Q: The target is the protein component of ribonuclease P from Geotalea uraniireducens: MKQFAFPKYERLLKRSEFVQFTNARQRIHTAHFILLWTHTEDSTLKIGITVSRKVGNSVIRNRVKRLVREFYRLNKSRFVMAHYNIIAKKGAEQLDFQRLSRELANVLERLHK

The starting binder is a nanobody of 121 residues: QVQLVETGGGSVQAGDSLTLSCAASERTSKTLQIGWYRQVPGKEREPVAALLILTDSTNYADSVEGRFTISRDNAKNTMYLRMSSLKPEDTAVYYCAASIDVRPTRLQQYWGQGTQVTVSS

Modelled complex:
Amino acid sequence: MKQFAFPKYERLLKRSEFVQFTNARQRIHTAHFILLWTHTEDSTLKIGITVSRKVGNSVIRNRVKRLVREFYRLNKSRFVMAHYNIIAKKGAEQLDFQRLSRELANVLERLHK
Amino acid sequence: QVQLVETGGGSVQAGDSLTLSCAASERTSKTLQIGWYRQVPGKEREPVAALLILTDSTNYADSVEGRFTISRDNAKNTMYLRMSSLKPEDTAVYYCAASIDVRPTRLQQYWGQGTQVTVSS
């Protein structure tokens, strides 16, 4: 069960931590998400989540964040060691967990290509 | 190719405000994010501010949070960095940058030539 946790040291929380993604050289774009990542010298894994205000009010955006966090918790062994910004676009509010998971799992398969 | 041109740099006193502009040569829907970097002589170029186009999310380095504001004017193909409460340590060459989505899945960064900002005590 602890292998499915999402502790603070795996999170990007401060806005200043997201400035690093200006240096991203790659992205993956899906119907409802964009994934940006950067490699760090310390080879740590950290996840930040950005939800467009076009997705909805704070309740709706927090639901999307919860679903993305749940996906991460269940799939974190599949992530390459890097810092990630998982960006939710308009339309993501319509996804249930199963559809969100399928879409993000496809993203993970494309990371290894 | 997108060309970026910074203007608005100069010499000011500590506590002053200054606004930098960055004009893009053409509009492209492939721009993912825009940002400002700065470089002090002898140091690595560091990111200062970023705006993610799709979400309008803004992010700032800790050293400038609360003092600097990034914005854009789509009609003019121009982005801005409004700098208030300037400190001598903000002295640097400031660069604007745009990350543009190129195929098959890569981002290409385009850079301006830089504009000097000097803040005296």
């Amino acid at each position: 069960m602890k292998q499915f946790a999402f502790p603070k040291y795996e999170r990007l929380l401060k806005r200043s931590e997201f400035v690093q993604f200006t240096n991203a050289r790659q992205r993956i774009h899906t119907a409802h998400f964009i994934l940006l990542w950067t490699h760090t010298e310390d080879s740590t894994l950290k996840i930040g989540i950005t939800v467009s205000r076009k997705v909805g009010n704070s309740v709706i955006r927090n639901r999307v964040k919860r679903l993305v966090r749940e996906f991460y918790r269940l799939n974190k062994s599949r992530f390459v060691m890097a810092h990630y910004n998982i960006i939710a676009k308009k339309g993501a509010e319509q996804l249930d967990f199963q559809r969100l998971s399928r879409e993000l799992a496809n993203v993970l398969e494309r990371l290894h290509k | 190719q997108v060309q970026l041109v910074e203007t608005g740099g100069g010499s000011v006193q500590a506590g002053d405000s200054l606004t930098l502009s960055c004009a893009a040569s053409e509009r492209t829907s492939k721009t993912l994010q825009i940002g400002w970097y700065r470089q002090v002589p002898g140091k690595e170029r560091e990111p200062v501010a970023a705006l993610l186009i799709l979400t309008d999310s803004t992010n700032y380095a800790d050293s400038v949070e609360g003092r600097f504001t990034i914005s854009r004017d789509n009609a003019k193909n121009t982005m801005y960095l409004r700098m208030s409460s300037l400190k001598p340590e903000d002295t640097a060459v400031y660069y604007c940058a745009a990350s543009i989505d190129v195929r098959p899945t890569r981002l290409q960064q385009y850079w301006g030539q830089g504009t000097q900002v000097t803040v005296s005590s």

Where do they meet?

A: The site covers a helical stretch of the target from Arg15 to Asn23, the following loop from Ala24 to His29, strand residues such as Ile34, Leu36 and Ile87, and the loop residues Ser52 and Lys89. All three binder CDRs and part of the framework take part. Numbering is sequential along each chain and follows no antibody scheme. All structures and outcomes here are computed predictions, unconfirmed by experiment.

Q: Each variant is compared with the parent sequence, the best design so far. What does Leu107Thr do to the binder?

A: Leu107, in CDR3, lies against target Ala24, Arg25 and Arg27, with a main-chain hydrogen bond to Arg25. The variant is inferior by the score. It has no reliable placement on the target, but threonine may be too short to cover this loop.

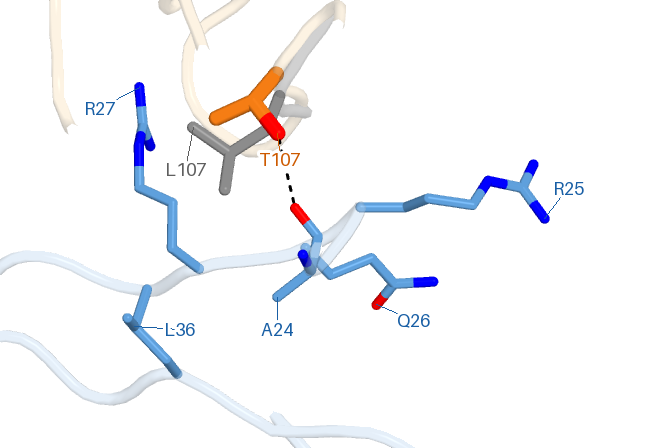
Leu107Thr beside target Ala24 to Arg27 and Leu36, with the old side chain gray, the new one orange and target residues blue. Dashes in these pictures mark polar contacts in a single prediction; the text goes by what most predictions agree on, which may be fewer bonds.

Q: And Leu107Glu, given those target arginines?

A: Replacing the same loop contact with glutamate is predicted to be damaging. The docking is uncertain, and a complementary charge apparently does not make up for the nonpolar surface of leucine.

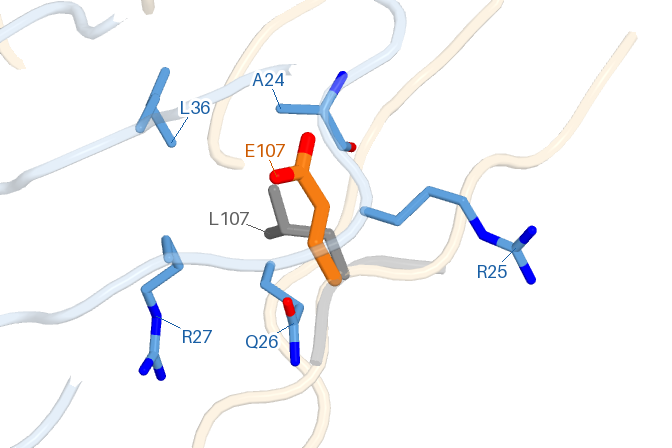
Leu107Glu laid onto the parent pose, near target Ala24 to Arg27 and Leu36.

Q: What about Thr55Ser in CDR2?

A: Thr55 rests against target Ser52. By the score, serine is inferior. No dependable complex emerges, though the missing methyl group may have supplied useful packing.

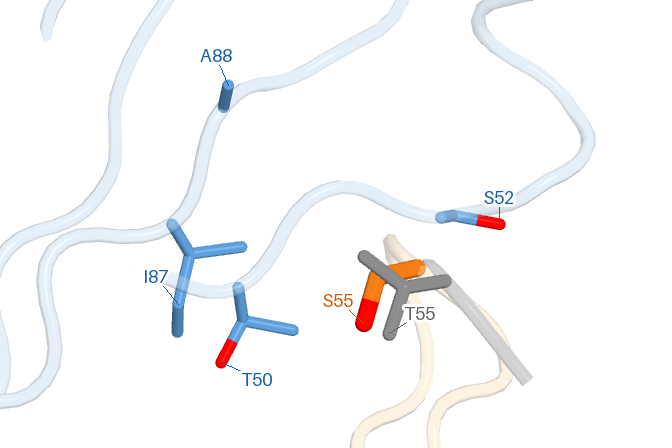
Thr55Ser with target Thr50, Ser52, Ile87 and Ala88.

Q: How does Asp101Glu fare?

A: Asp101, in CDR3, lies against target Arg27 and forms a salt bridge with it. The substitution is predicted to be damaging, and the binding geometry is unresolved. Since the charge is unchanged, the extra length probably fits poorly.

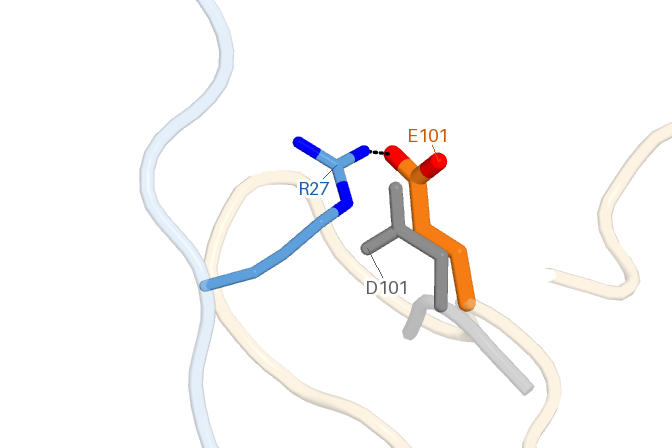
Asp101Glu with target Arg27.

Q: What happens with Thr58Asp + Ser99Thr?

A: Thr58, in CDR2, hydrogen-bonds to target Arg15 through both backbone and side chain, while Ser99, in CDR3, only grazes target Thr22. This pair is inferior by the score. There is no trustworthy structure to interpret, and neither substitution can be singled out.

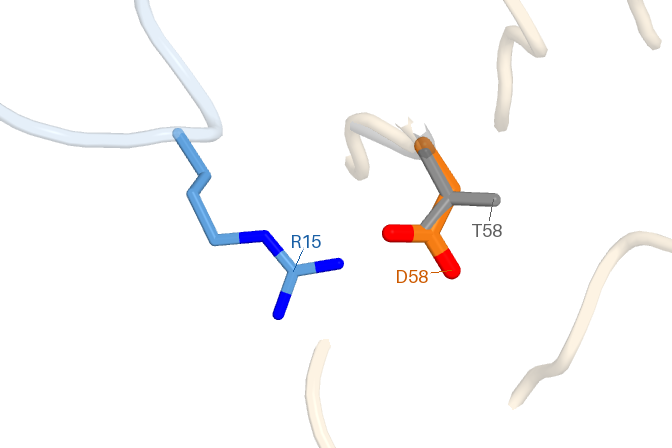
Thr58Asp overlaid on the parent pose, beside target Arg15.

Q: And Leu52Val + Thr55Arg?

A: In CDR2, Leu52 meets target Ile87 and Thr55 meets target Ser52. The combination is predicted to be damaging and leaves the binder's position uncertain. Valine may fall short of Ile87, or arginine may be too bulky and positive near target Lys89.

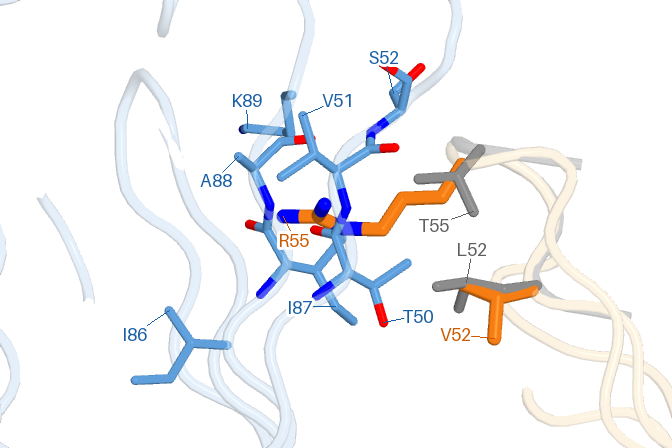
Leu52Val + Thr55Arg laid onto the parent pose, with target residues including Ser52, Ile87 and Lys89.

Q: What does Asn59Lys do?

A: Asn59, in CDR2, sits against Arg15, Phe18 and Val19 of the target helix. Lysine is inferior by the score. No clear arrangement is predicted, but a positive charge plausibly suits neither the arginine nor its hydrophobic neighbors.

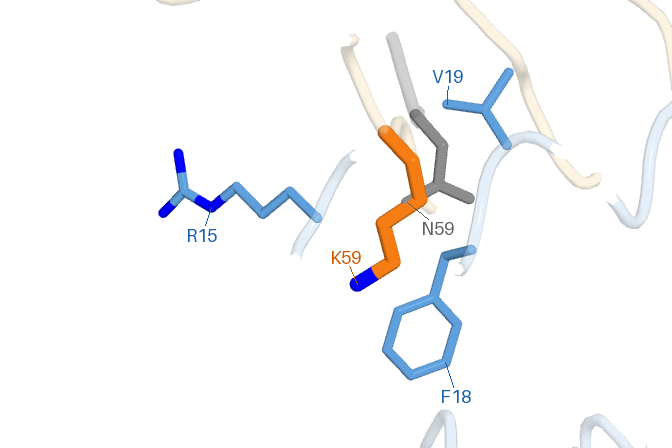
Asn59Lys with target Arg15, Phe18 and Val19.

Q: What about Gln109Arg?

A: Gln109, in CDR3, hydrogen-bonds to the backbone of target Thr22. This variant is far superior by the score and becomes the parent sequence. Arg109 keeps that bond and adds one to target Asn23. Its long side chain, rich in hydrogen-bond donors, seems to suit the end of the helix well enough to outweigh the like charge of nearby target Arg25.

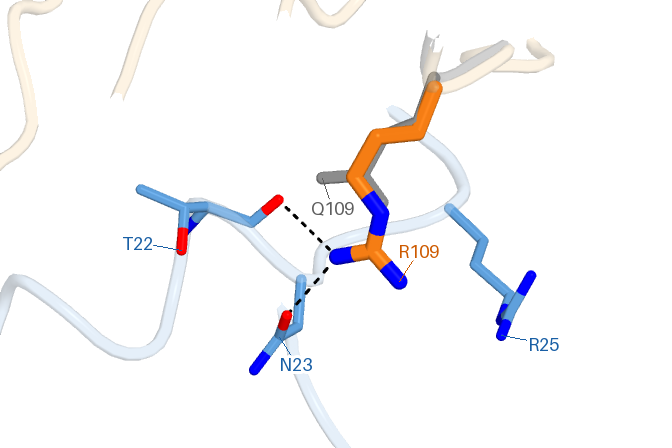
Gln109Arg with target Thr22, Asn23 and Arg25.

Q: With Arg109 in place, how does Leu54Lys fare?

A: Leu54, in CDR2, contacts target Ile34 and Lys89. The substitution is predicted to be severely damaging. The binder can no longer be placed reliably, possibly because the new lysine and target Lys89 repel each other.

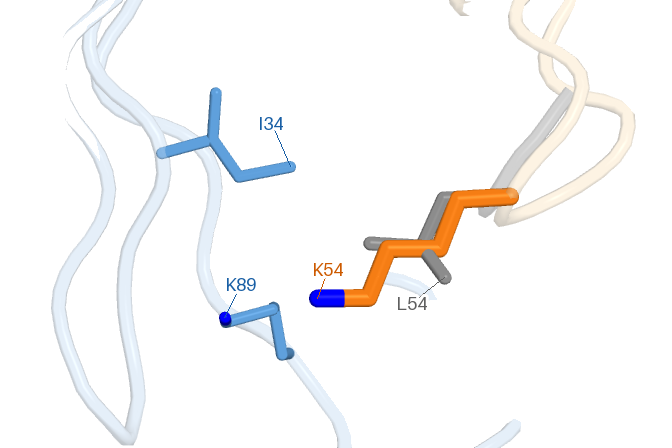
Leu54Lys overlaid on the parent pose, near target Ile34 and Lys89.

Q: And Asn59Tyr + Ser99Thr?

A: In this parent, Asn59 touches target Phe18 and Val19, and Ser99 brushes target Thr22. The variant is far inferior by the score. Tyr59 keeps both contacts and gains a hydrogen bond to target Thr50, and Thr99 remains marginal, but binder Glu65 loses its salt bridge to target Arg15. Added bulk at either position may shift the fit at a cost the new bond does not repay.

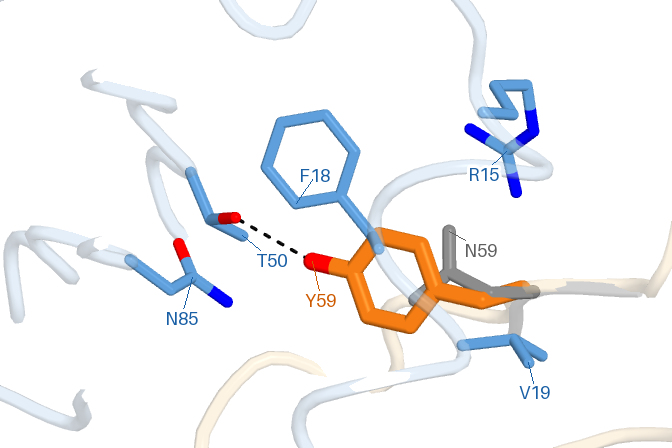
Asn59Tyr with target Arg15, Phe18, Val19, Thr50 and Asn85.

Q: What happens with Leu107Ser?

A: Leu107 now lies along target Ala24 through Arg27, still bonded by its backbone to Arg25. Serine is predicted to be highly damaging, with no settled docking. So small a side chain probably leaves the loop uncovered.

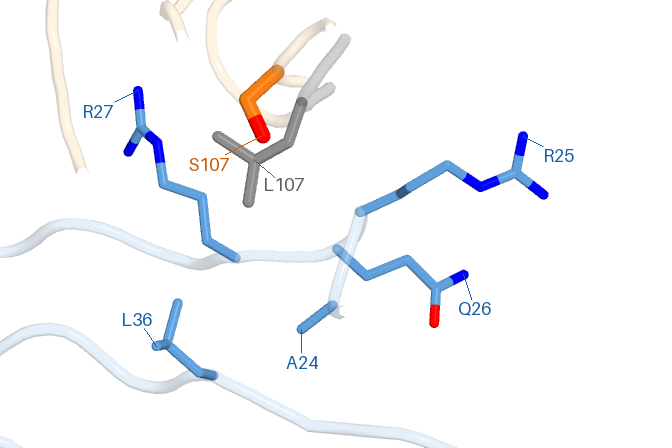
Leu107Ser with target Ala24 to Arg27 and Leu36.

Q: And Leu107Asn, which is closer to leucine in size?

A: It replaces the same contact with the target loop, and is far inferior by the score. The placement is again unreliable. Together with threonine, glutamate and serine, this suggests that the position needs hydrophobic character as well as size, perhaps to shield the backbone hydrogen bond.

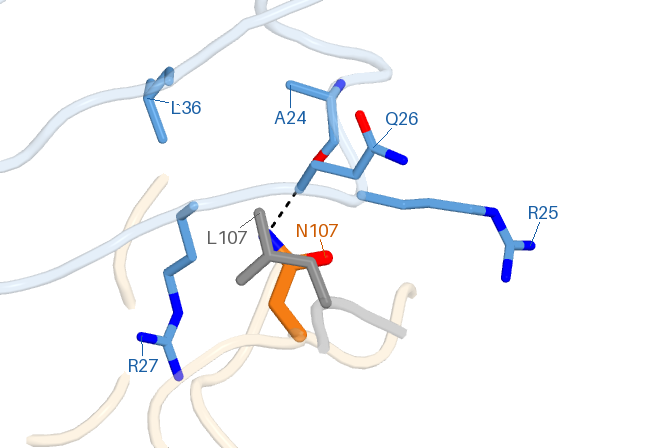
Leu107Asn with target Ala24 to Arg27 and Leu36.

Q: What does Thr58Val do?

A: Thr58 holds target Arg15 by backbone and side-chain hydrogen bonds. Valine is predicted to be tolerated, scoring about the same, so the parent sequence stays. The backbone bond survives, while the side-chain bond and binder Tyr60's contact with Arg15 disappear. The hydroxyl therefore looks dispensable.

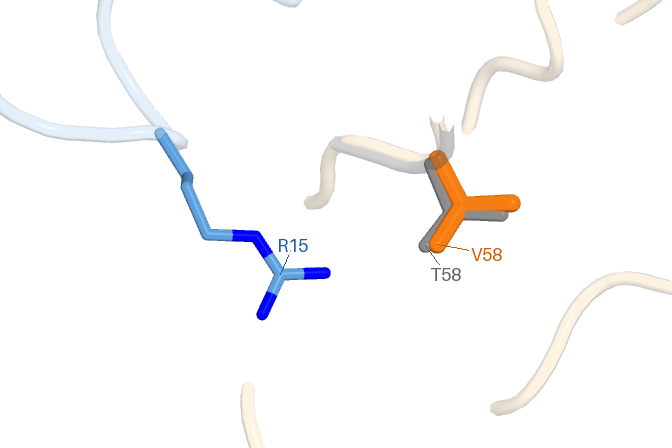
Thr58Val with target Arg15.

Q: And Thr58Pro?

A: This alters the same partner of target Arg15. The variant is about level by the score and is not carried forward. The backbone bond persists, presumably through the carbonyl, since proline has no amide hydrogen. Binder Tyr60 and Glu65 both lose their contacts with Arg15, so losing the Glu65 salt bridge is unlikely by itself to explain Asn59Tyr + Ser99Thr.

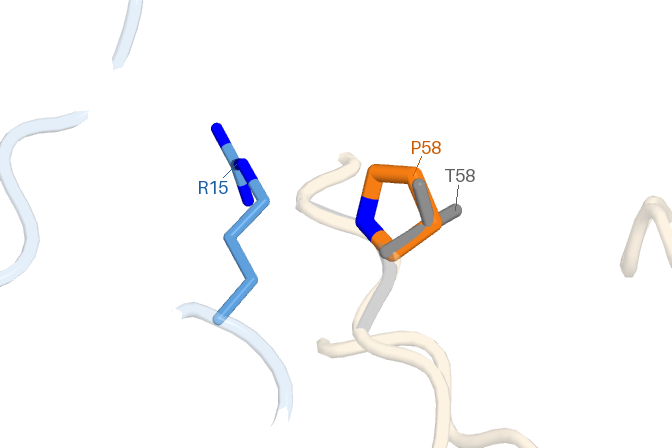
Thr58Pro with target Arg15.

Q: How does Leu54Glu + Thr55Val fare?

A: Leu54 rests on target Ile34 and Lys89, and Thr55 on target Ser52. The pair is predicted to be advantageous, and both substitutions join the parent sequence. Glu54 keeps leucine's partners, Val55 reaches target Ile87 and Lys89 as well as Ser52, and binder Tyr60 loses contact with target Arg15.

Glutamate may complement Lys89 where lysine would repel it, although no salt bridge is predicted. Valine keeps threonine's branched shape with more nonpolar surface, which may suit Ile87. Either substitution, or both, could account for the gain.

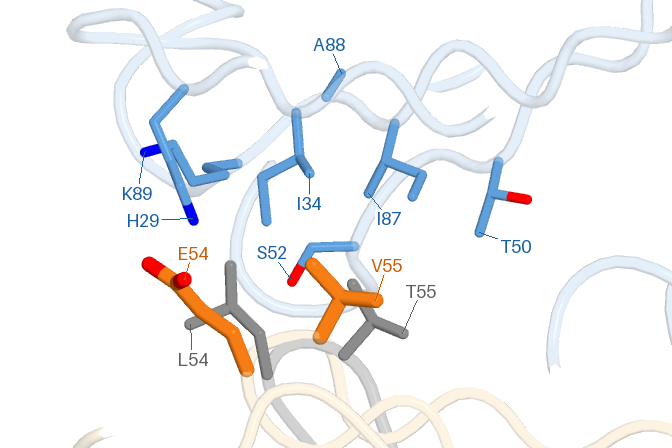
Leu54Glu + Thr55Val with target residues including Ile34, Ser52, Ile87 and Lys89.

Q: What about Thr28Ile + Leu32Phe in CDR1?

A: Thr28 has no consistent contact with the target, while Leu32 touches target Arg27 and Leu36. The pair is predicted to be tolerated, with essentially no change, and is not kept. Ile28 stays out of contact, and Phe32 adds target Ile34 to leucine's partners. There seems to be room for a ring, but no evident benefit.

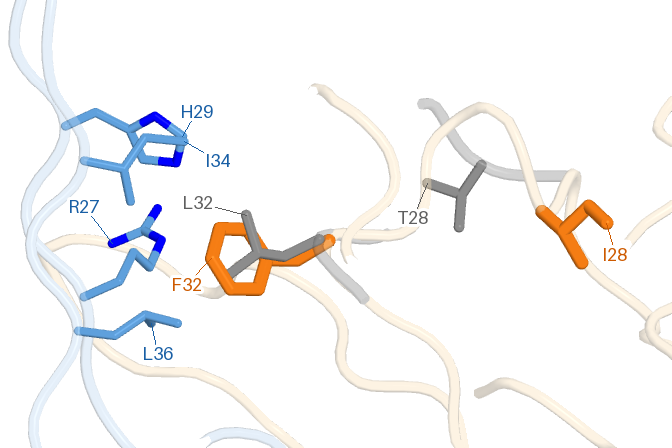
Thr28Ile + Leu32Phe with target Arg27, His29, Ile34 and Leu36.

Q: And Ser57Ile + Ser99Leu?

A: Ser57, in CDR2, makes glancing contact with target Thr50, as Ser99 does with target Thr22. By the score, the variant is far inferior. Ile57 settles against Thr50, and Leu99 only skims target Phe21, Thr22 and Ala24. Elsewhere, binder Gln33, Pro104 and Arg109 lose their hydrogen bonds to target Phe21, Arg27 and Asn23, respectively. One or both larger side chains may push these partners out of alignment.

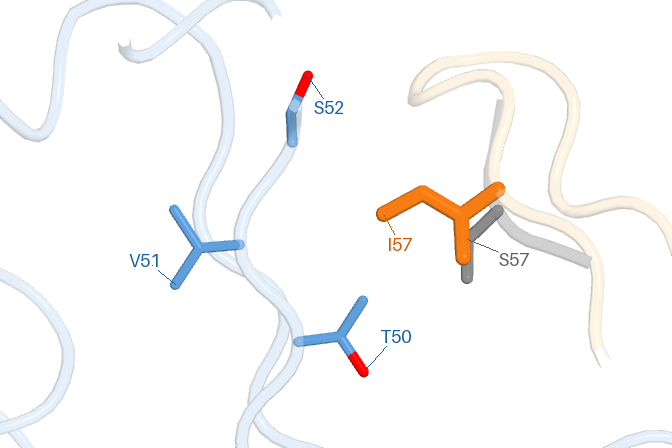
Ser57Ile with target Thr50, Val51 and Ser52.

Q: What happens with Gln33Leu + Gln108Glu?

A: Gln33, in CDR1, hydrogen-bonds to the backbone of target Phe21, while Gln108, in CDR3, has no lasting target contact. The combination is predicted to be strongly damaging. Leu33 touches target Leu36 but cannot make glutamine's bond, Glu108 stays unengaged, and binder Arg109 loses its bond to target Asn23. The lost hydrogen bonds are a likely cause, although an effect of Glu108 cannot be excluded.

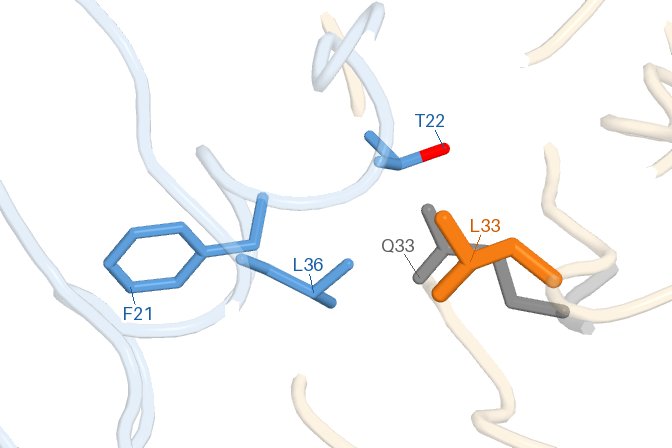
Gln33Leu with target Phe21, Thr22 and Leu36.

Q: What does Arg109Leu do?

A: Arg109 bonds to target Asn23 and the Thr22 backbone, close to target Arg25. Leucine is far inferior by the score. It only brushes Thr22 and Asn23, and binder Thr58 loses its backbone bond to target Arg15. Removing the like charge apparently counts for much less than losing the hydrogen bonds.

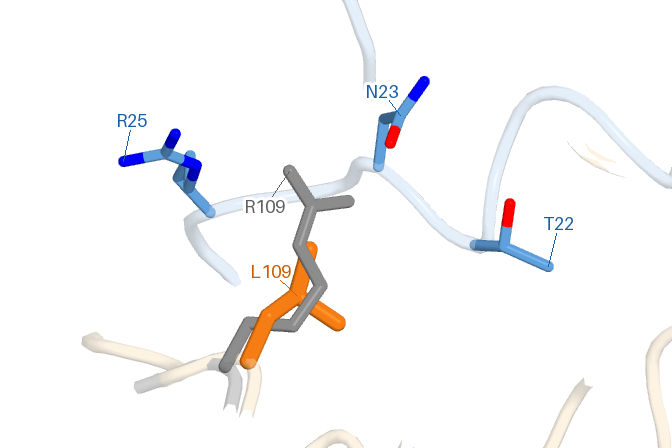
Arg109Leu with target Thr22, Asn23 and Arg25.

Q: Which design comes out best overall?

A: The one carrying Leu54Glu + Thr55Val + Gln109Arg, which is far superior to the start by the score and has a confidently predicted interface. Its sequence is: QVQLVETGGGSVQAGDSLTLSCAASERTSKTLQIGWYRQVPGKEREPVAALLIEVDSTNYADSVEGRFTISRDNAKNTMYLRMSSLKPEDTAVYYCAASIDVRPTRLQRYWGQGTQVTVSS

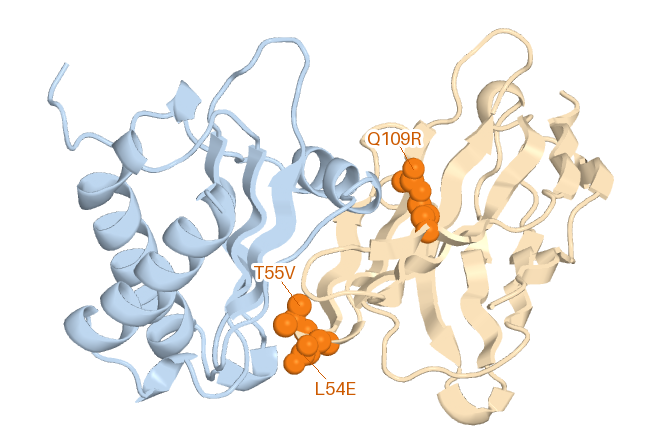
The final complex, with the target pale blue, the binder pale orange and the side chains of Leu54Glu + Thr55Val + Gln109Arg as orange spheres.

Q: What does this target want from a binder?

A: The predictions favor hydrogen-bond donors facing target Phe21 to Asn23. Binder Arg109 is the clearest case, supported by Gln33 and the untested Tyr37. Along the adjoining target loop, they favor hydrophobic leucine at binder position 107 and the short acid Asp101 opposite target Arg27.

Near target Ile87 and Lys89, they favor an acid at binder position 54 together with a small, branched, nonpolar residue at 55. Position 58 appears to work through its backbone and accepts valine or proline, while position 32 seems to accommodate leucine or phenylalanine.

They disfavor polar replacements at binder position 107, leucine at 109, glutamate at 101, serine at 55, and lysine at 54 or 59, where the target is already positive. Every variant enlarging Ser99 is also inferior, though always with a second substitution. In general, they favor preserving the hydrogen bonds around the end of the target helix over adding bulk for extra contact.